# Designing a minibinder against a mercuric resistance operon regulatory protein

The target is the mercuric resistance operon regulatory protein from Actinomycetota.

Target sequence: MLIGELSRKTGVNAHQLRYYEAQGLLEADRSPNGYRDYPENAVLRVRQIRHLLDAGLSSDDIAYLLPCATGEGPDLPGCPELLDAMRSRMDRLNDQLDKLTRSRNALADYIAAAEASGSEEEYPPLHGSDRAPVTA

Starting binder sequence: GSSILERYAEGSREMLTDDMGFSEEDIEEIMSLLKPEIAEYPELEELEEEAEEEGEEEEEAEEKLLDKVFDILMEVVRRFRSR

Computed backbone of the complex, before any changes:
Amino acid sequence: MLIGELSRKTGVNAHQLRYYEAQGLLEADRSPNGYRDYPENAVLRVRQIRHLLDAGLSSDDIAYLLPCATGEGPDLPGCPELLDAMRSRMDRLNDQLDKLTRSRNALADYIAAAEASGSEEEYPPLHGSDRAPVTA
Amino acid sequence: GSSILERYAEGSREMLTDDMGFSEEDIEEIMSLLKPEIAEYPELEELEEEAEEEGEEEEEAEEKLLDKVFDILMEVVRRFRSR
């Protein structure tokens, strides 16, 4: 089938399909006229790729794990390696959230300390009625 | 120009968002850079006209147009990341 038909059958736009080809996740034969010719199982492969990307797996993870995928959607039957990859991805996300939270909190403490130490100017005589130091 | 960008804009945005993880702000900048880059290729208008015709020439022109726009988009992305 042509790339336009694969796009319609999967709901994945042609630029995304072209990207999956560039990443080595999707393959097509070339017709004598030079356009792509996808086998019927390409529909399942594209749906598998889409679901794994939605789960937050990298294209490298997907290339490794696709051989053990046998279904589509929420019923994508997984080998233990696929489940372990998803759990590992979740753990990395939780670690990143913790680091970002600590960084945000540390920055908030520095800002509050700087504001309390009088880094803000006491009002000059001409502007004193309209300005006050920030203490909160 | 702009008709080619309109044809591929949604697909390009979806690829940048869903597959490459760009923020909405970065996507708007990338798309604004893509517009003038497409305009530098007058042959794309000819391919677009061929792609609107029926028959084997339509399909070949559609494939060439897709490949060219994709290559331009990826070059724009490469330059954006190097900034």
């Amino acid at each position: 089938m042509l790339i336009g038909e694969l796009s319609r059958k999967t709901g994945v736009n042609a630029h995304q399909l072209r990207y999956y080809e560039a990443q080595g996740l999707l393959e097509a034969d070339r017709s004598p006229n030079g356009y792509r010719d996808y086998p019927e199982n390409a529909v399942l492969r594209v749906r598998q790729i889409r679901h794994l990307l939605d789960a937050g797996l990298s294209s490298d993870d997907i290339a490794y794990l696709l051989p053990c995928a046998t279904g589509e959607g929420p019923d994508l039957p997984g080998c233990p390696e696929l489940l372990d990859a998803m759990r590992s991805r979740m753990d990395r996300l939780n670690d990143q959230l913790d680091k970002l939270t600590r960084s945000r909190n540390a920055l908030a403490d520095y800002i509050a300390a700087a504001e309390a130490s009088g880094s803000e100017e006491e009002y000059p005589p001409l502007h004193g009625s309209d300005r006050a130091p920030v203490t909160a | 120009g702009s008709s080619i960008l309109e044809r591929y804009a949604e697909g390009s945005r979806e690829m940048l968002t869903d597959d490459m993880g760009f923020s909405e702000e970065d996507i708007e900048e990338i798309m604004s850079l893509l517009k003038p880059e497409i305009a530098e290729y007058p042959e794309l208008e000819e391919l677009e006209e061929e792609a609107e015709e029926e028959g084997e020439e339509e399909e070949e022109a559609e494939e060439k147009l897709l490949d060219k726009v994709f290559d331009i988009l990826m070059e724009v992305v490469r330059r954006f990341r190097s900034r």

All structures and binding effects described here were computed, and none was measured.

## The arginine and tyrosine contacts

The first mutant changed the binder's Asp19 to Asn and Glu63 to Met. Asp19, on helix 1, hydrogen-bonded to the target's Gln16 and Tyr20 and formed a salt bridge with Arg50; Glu63, on helix 4, paired with the target's Arg36 and hydrogen-bonded to its backbone. The mutations were predicted to impair binding severely, so the starting design remained the incumbent, the best so far. No reliable complex emerged, perhaps because neutral side chains cannot form salt bridges.

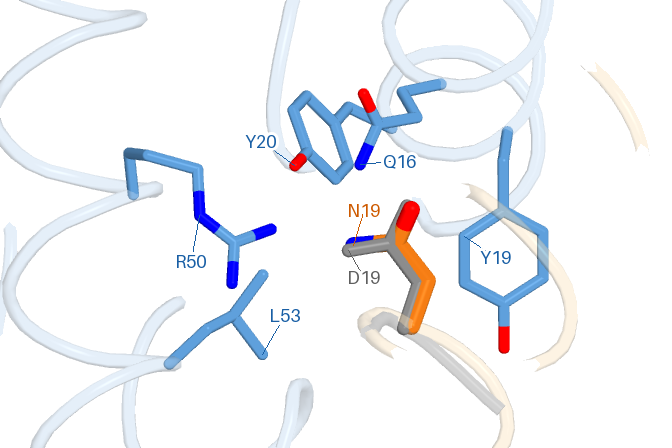
Asp19 to Asn, overlaid on the incumbent's pose near target Gln16, Tyr20 and Arg50, with the old side chain gray, the new orange and target residues blue. In every panel, a dashed line is a polar contact in that particular model; some don't hold up in repeat predictions, and the text doesn't count them.

Next came Asp67 to Glu and Phe70 to Gln, both on helix 4. Asp67 bridged the target's Arg18 and Arg36, while Phe70 lay against its His15, Arg18 and Tyr19. Predicted binding was greatly impaired, and the binder's placement became uncertain. Glutamate keeps the charge but reaches farther, and glutamine lacks a flat hydrophobic face; either change could have been responsible.

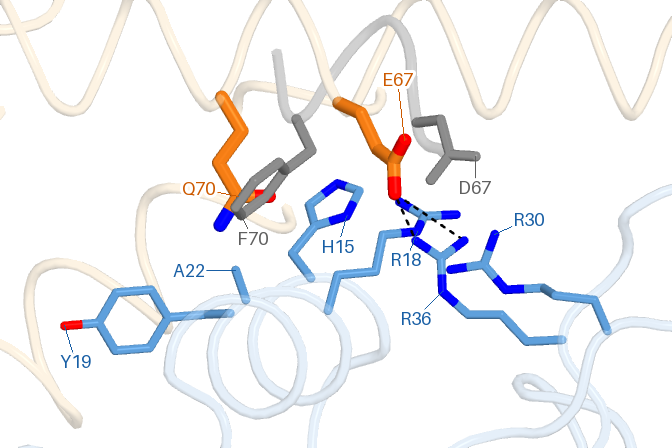
Phe70 to Gln and Asp67 to Glu, with target Arg18, Tyr19 and Arg36.

Another mutant combined Glu14 to Met, Asp19 to Glu, Met20 to Ser and Asp67 to Ala. Glu14 had hydrogen-bonded to the target's Asn13, Met20 had rested on its Tyr19, and both aspartates had paired with arginines. The set was predicted to impair binding sharply. With no dependable structure, lost polar bonds and reduced packing were both plausible causes.

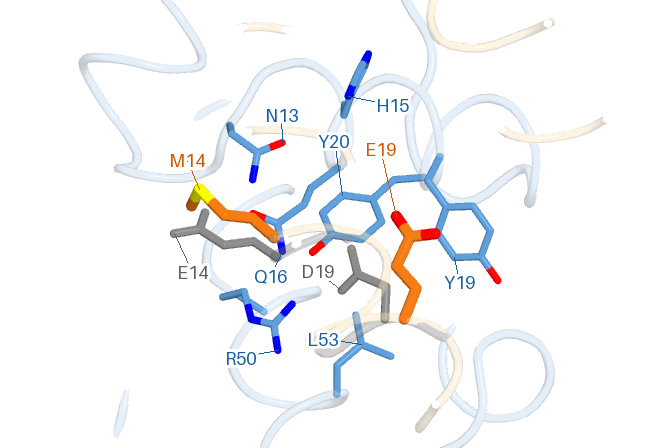
Asp19 to Glu and Glu14 to Met, overlaid on the incumbent's pose near target Asn13, Gln16 and Arg50.

Asp18 to Asn was then paired with Asp67 to Ala. Asp18 only grazed the target's Gln16 and Arg50, whereas Asp67 engaged Arg18 and Arg36. A large impairment of binding was predicted, with no settled binding mode. Losing Asp67's salt bridges seemed the likelier cause, although that mutation was not isolated.

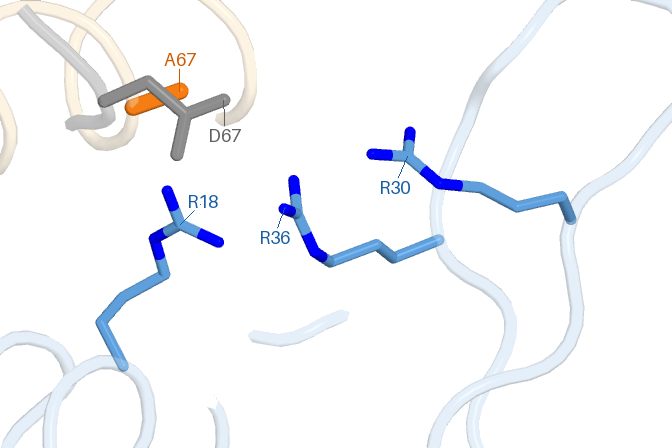
Asp67 to Ala, with target Arg18, Arg30 and Arg36.

The following mutant carried Gly11 to Lys, Asp19 to Asn, Glu63 to Leu and Asp67 to Arg. Gly11's backbone had hydrogen-bonded to the target's Asn13, and the acids had faced its arginines. These mutations were predicted to impair binding heavily. The complex was poorly defined, probably because the binder now brought positive charge to an already positive surface.

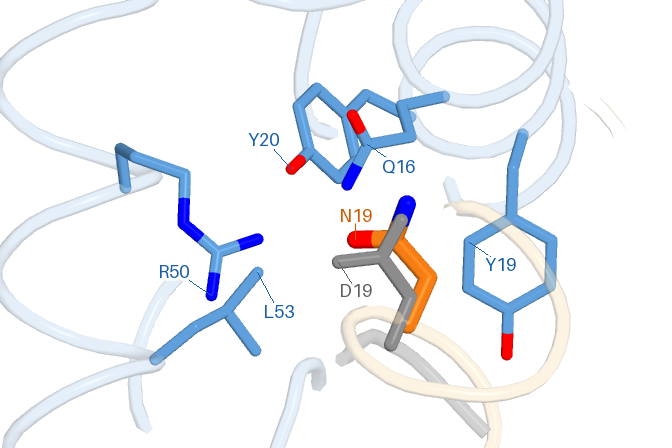
Asp19 to Asn, overlaid on the incumbent's pose near target Tyr19, Tyr20 and Arg50.

Asp19 to Ser, Met20 to Val, Glu59 to Tyr and Asp67 to His were tried together. They replaced both arginine-pairing aspartates, along with side chains resting on the target's Tyr19 (Met20) and Leu2 (Glu59). Modelled binding was badly impaired, and no trustworthy arrangement appeared. Serine and histidine can hydrogen-bond, but presumably could not substitute for negative charges.

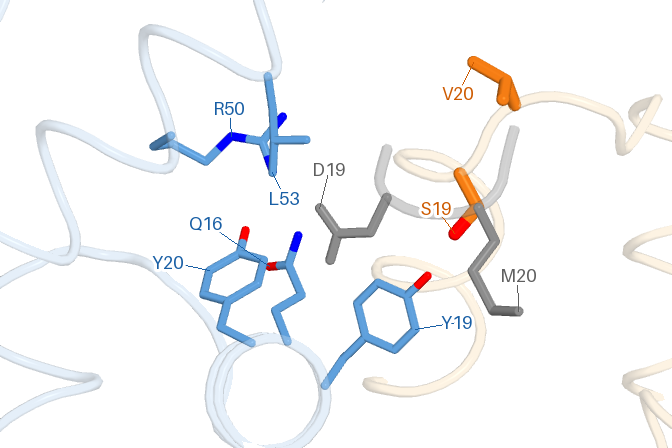
Asp19 to Ser and Met20 to Val, overlaid on the incumbent's pose near target Tyr19, Tyr20 and Arg50.

## The surface around the target's His15

Leu66 to Tyr and Phe70 to Tyr altered neighboring turns of helix 4. Leu66 had nestled against the target's Ile3, Ala14 and His15, and Phe70 against His15, Arg18 and Tyr19. The pair was predicted to impair binding greatly, leaving the docking uncertain. A ring at position 66 may have been too bulky, or the added hydroxyls may have lacked partners.

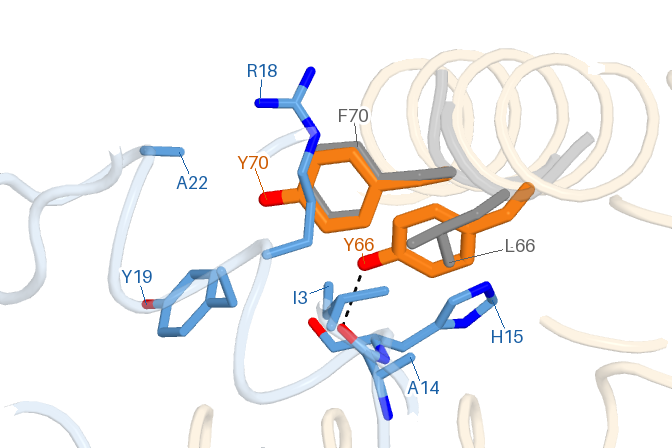
Phe70 to Tyr and Leu66 to Tyr, with target Ile3, His15 and Tyr19.

Asp19 to Met and Phe70 to Leu replaced the partner of the target's Arg50 and the ring beside its Tyr19. The calculations predicted severely impaired binding and gave no convincing complex. Hydrophobicity alone apparently could not replace the charge, the aromatic shape, or both.

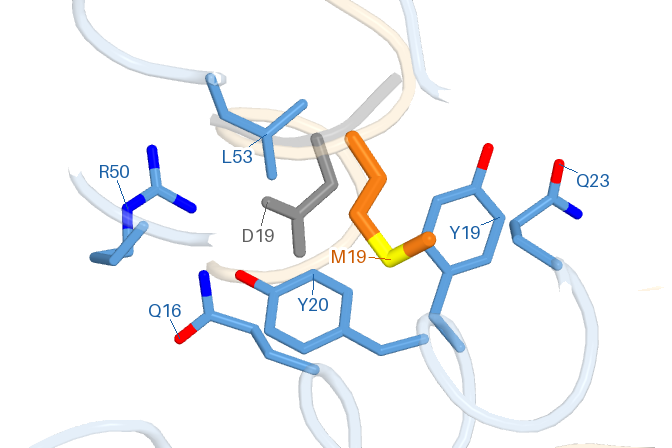
Asp19 to Met, overlaid on the incumbent's pose near target Gln16, Tyr20 and Arg50.

The next mutant joined Gly11 to Asn, Asp18 to Glu, Glu63 to Asp and Phe70 to Ile. The old residues lay, respectively, by the target's Asn13, Gln16, Arg36 and Tyr19. Binding was predicted to be strongly impaired, with the binder's position unresolved. Net charge was unchanged, which suggested a problem of shape, such as aspartate's shorter reach or isoleucine's branching.

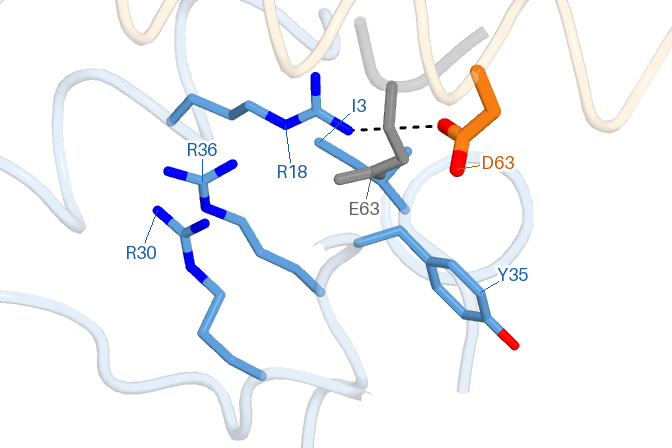
Glu63 to Asp, with target Ile3, Tyr35 and Arg36.

Gly11 to Gln was combined with Glu60 to Leu. Gly11 offered only its backbone to the target's Asn13, and Glu60, on helix 4, merely brushed the target's Asn33 and Tyr35. This mutant was predicted to improve binding and became the incumbent. Gln11 kept the backbone bond, packed against the target's Asn13 and His15, and hydrogen-bonded to His15, while Leu60 settled onto Tyr35. Both mutations added contact without removing a salt bridge to the target, which may explain the gain.

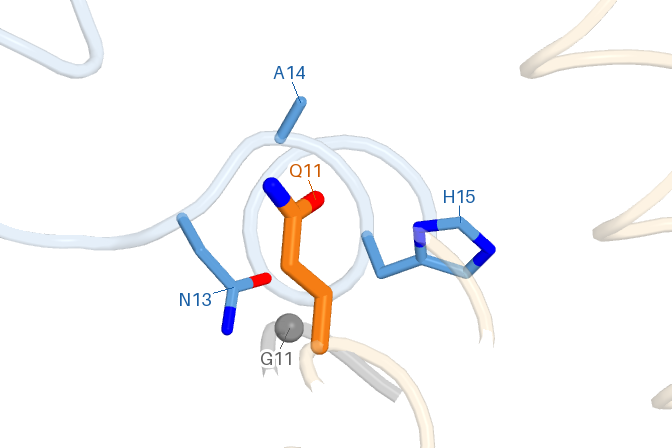
Gly11 to Gln, with target Asn13, Ala14 and His15.

On this background came Glu14 to Gln and Met15 to Leu, in helix 1. Glu14 hydrogen-bonded to the target's Asn13, and Met15 lay across its His15, Gln16 and Tyr19. Predicted binding improved, and both mutations were carried forward. Gln14 retained the hydrogen bond and also leaned on the target's Gln16. Leu15 touched the same residues as methionine had, so any benefit might reflect its lower flexibility.

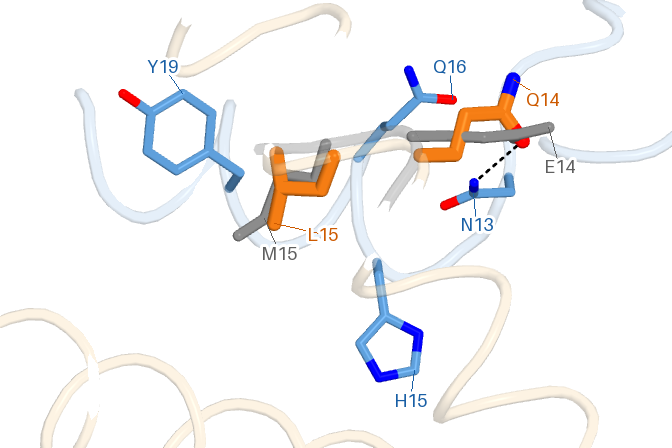
Met15 to Leu and Glu14 to Gln, with target Asn13, His15, Gln16 and Tyr19.

Gln11 to Arg, Asp19 to Phe, Glu59 to Asp and Leu66 to Ala followed. Gln11 and Leu66 both contacted the target's His15, Asp19 paired with its Arg50, and Glu59 touched its Leu2. The combination was predicted to impair binding drastically. No clear complex formed in the prediction; phenylalanine could not reproduce Asp19's polar bonds, and alanine may have left a gap.

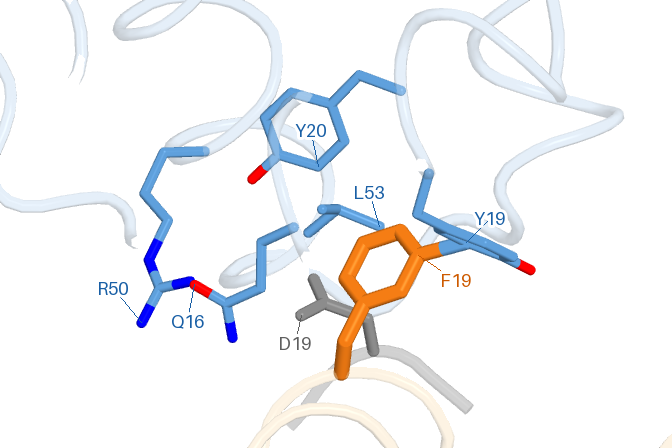
Asp19 to Phe, with target Gln16, Tyr20 and Arg50.

## The target's Ile3, Arg36 and their neighbors

Another mutant introduced Gln14 to Phe, Asp18 to Glu, Glu63 to Lys and Phe70 to Leu. Gln14 bonded to the target's Asn13, Asp18 was peripheral, Glu63 engaged the target's Ile3, Tyr35 and Arg36, and Phe70 now covered its Arg18, Tyr19 and Ala22. Computed binding was far weaker, and the orientation doubtful. Repulsion between Lys63 and the target's Arg36 was one likely contributor.

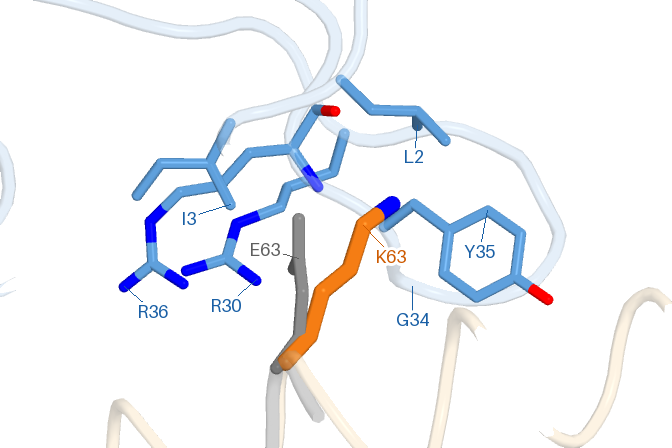
Glu63 to Lys, overlaid on the incumbent's pose near target Ile3, Tyr35 and Arg36.

Next were Ile4 to Val, Ser12 to Leu, Glu63 to Gln and Leu66 to Val. Ile4 made no lasting target contact, Ser12 by now scarcely reached the target's His15, Glu63 paired with its Arg36, and Leu66 sat on its Ala14 and His15. Together they were predicted to improve binding, giving a new incumbent.

Val4 stayed off the interface, Leu12 packed against the target's His15, and Val66 kept leucine's partners. Gln63 gave up the salt bridge but hydrogen-bonded to the target backbone at both Ile3 and Arg36, as an amide that can donate and accept is suited to do. Elsewhere, the binder's Glu59 left the target's Leu2 for a salt bridge with Arg8, Gln11 stopped packing on His15, and Glu56 lost a backbone hydrogen bond involving the target's Tyr35. The new contacts apparently outweighed the losses.

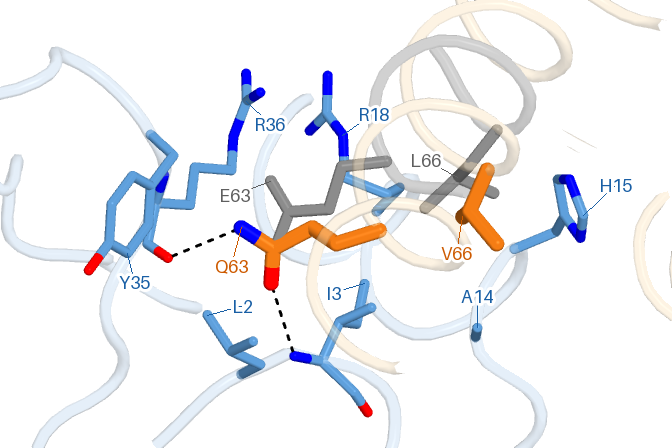
Glu63 to Gln and Leu66 to Val, with target Ile3, His15 and Arg36.

Gln11 to Trp, Asp18 to Tyr, Gln63 to Met and Val66 to Ala came next. Gln11 bonded to the target's Asn13 and His15, Asp18 skimmed its Gln16, Gln63 held its backbone, and Val66 rested on its Ala14 and His15. A steep impairment of binding was predicted, without a credible structure. Methionine could not supply Gln63's hydrogen bonds, and the new rings may have crowded helix 1.

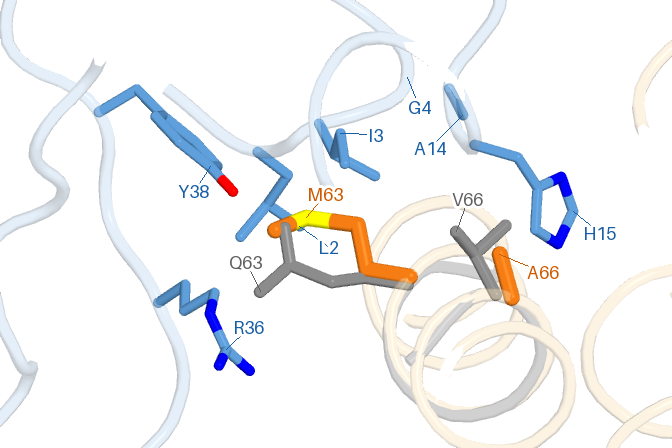
Gln63 to Met and Val66 to Ala, overlaid on the incumbent's pose near target Ile3, His15 and Arg36.

## The target's Tyr19 and nearby side chains

Leu12 to Met, Glu59 to Pro, Leu60 to Ile and Phe70 to Trp replaced residues contacting, respectively, the target's His15, Arg8, Tyr35 and Tyr19. This mutant was predicted to impair binding markedly, and its placement was unreliable. Proline may have distorted helix 4 besides removing a salt bridge, and tryptophan may have been too large.

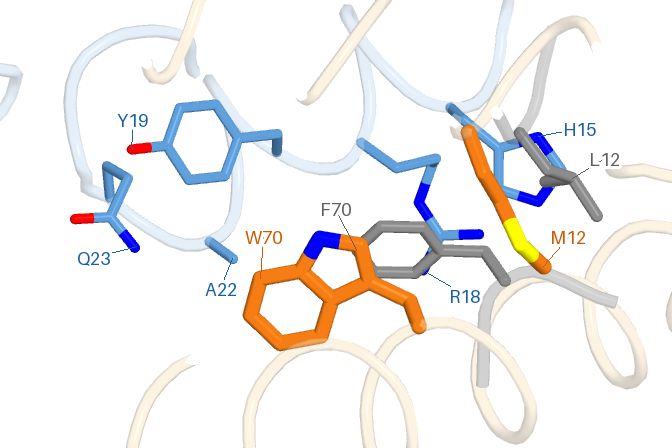
Phe70 to Trp and Leu12 to Met, with target His15, Arg18 and Tyr19.

Gln14 to Glu restored a starting residue, alongside Phe70 to Met. Gln14 touched the target's Asn13 and Gln16, and Phe70 its Arg18, Tyr19 and Ala22. The pair was predicted to impair binding, so the incumbent stood. Glu14 kept the same contacts, while Met70 reached the target's His15 but lost Ala22. The binder's Gln11 gained packing on His15 and its Met74 on Tyr19, whereas its Val69 left His15. These exchanges did not clearly explain the decline, though a flexible chain may fit less snugly than a ring.

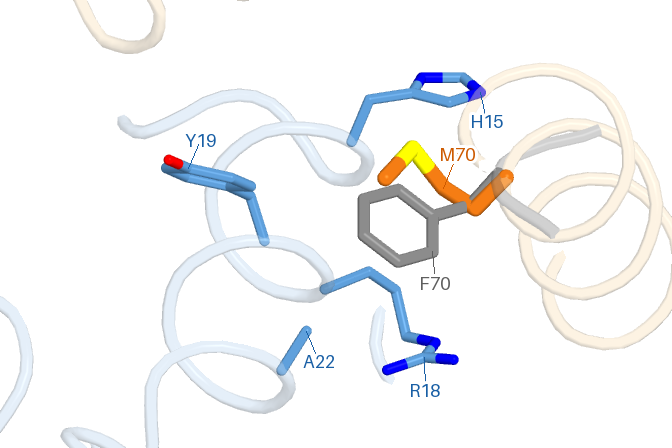
Phe70 to Met, with target His15, Arg18, Tyr19 and Ala22.

## What the target wants from a binder

The best design carried Val4, Gln11, Leu12, Gln14, Leu15, Leu60, Gln63 and Val66. It was predicted to bind far better than the starting design, with a confidently modelled interface.

Final binder sequence: GSSVLERYAEQLRQLLTDDMGFSEEDIEEIMSLLKPEIAEYPELEELEEEAEEEGEEEELAEQKLVDKVFDILMEVVRRFRSR

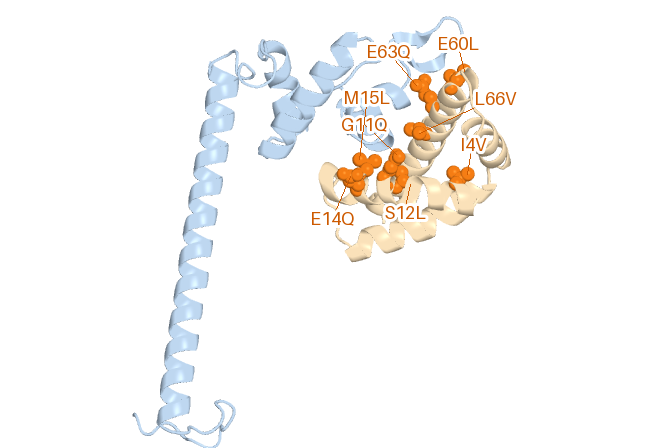
The final complex, with the target pale blue, the binder pale orange and side chains that differ from the start as orange spheres.

The predictions favor acids opposite the target's arginines: Asp19 at Arg50, Asp67 at Arg18 and Arg36, Asp71 at Arg18, and Glu59 at Arg8. They also favor Phe70 against the target's Arg18, Tyr19 and Ala22. Every mutant replacing Asp19, Asp67 or Phe70 fared worse, although each carried other mutations too.

Around the target's His15, Tyr19 and Tyr35, the favored binder offered moderate-sized hydrophobic side chains at positions 12, 15, 20, 60, 66 and 69, supported by Tyr8. Glutamines at 11, 14 and 63 supplied hydrogen bonds to the target's Asn13, His15 and exposed backbone.

The predictions argue against positive charges facing the arginines, purely hydrophobic residues at 19 or 63, tyrosine or alanine at 66, and proline in helix 4. Because mutations always came in groups, these preferences remain inferences from combinations.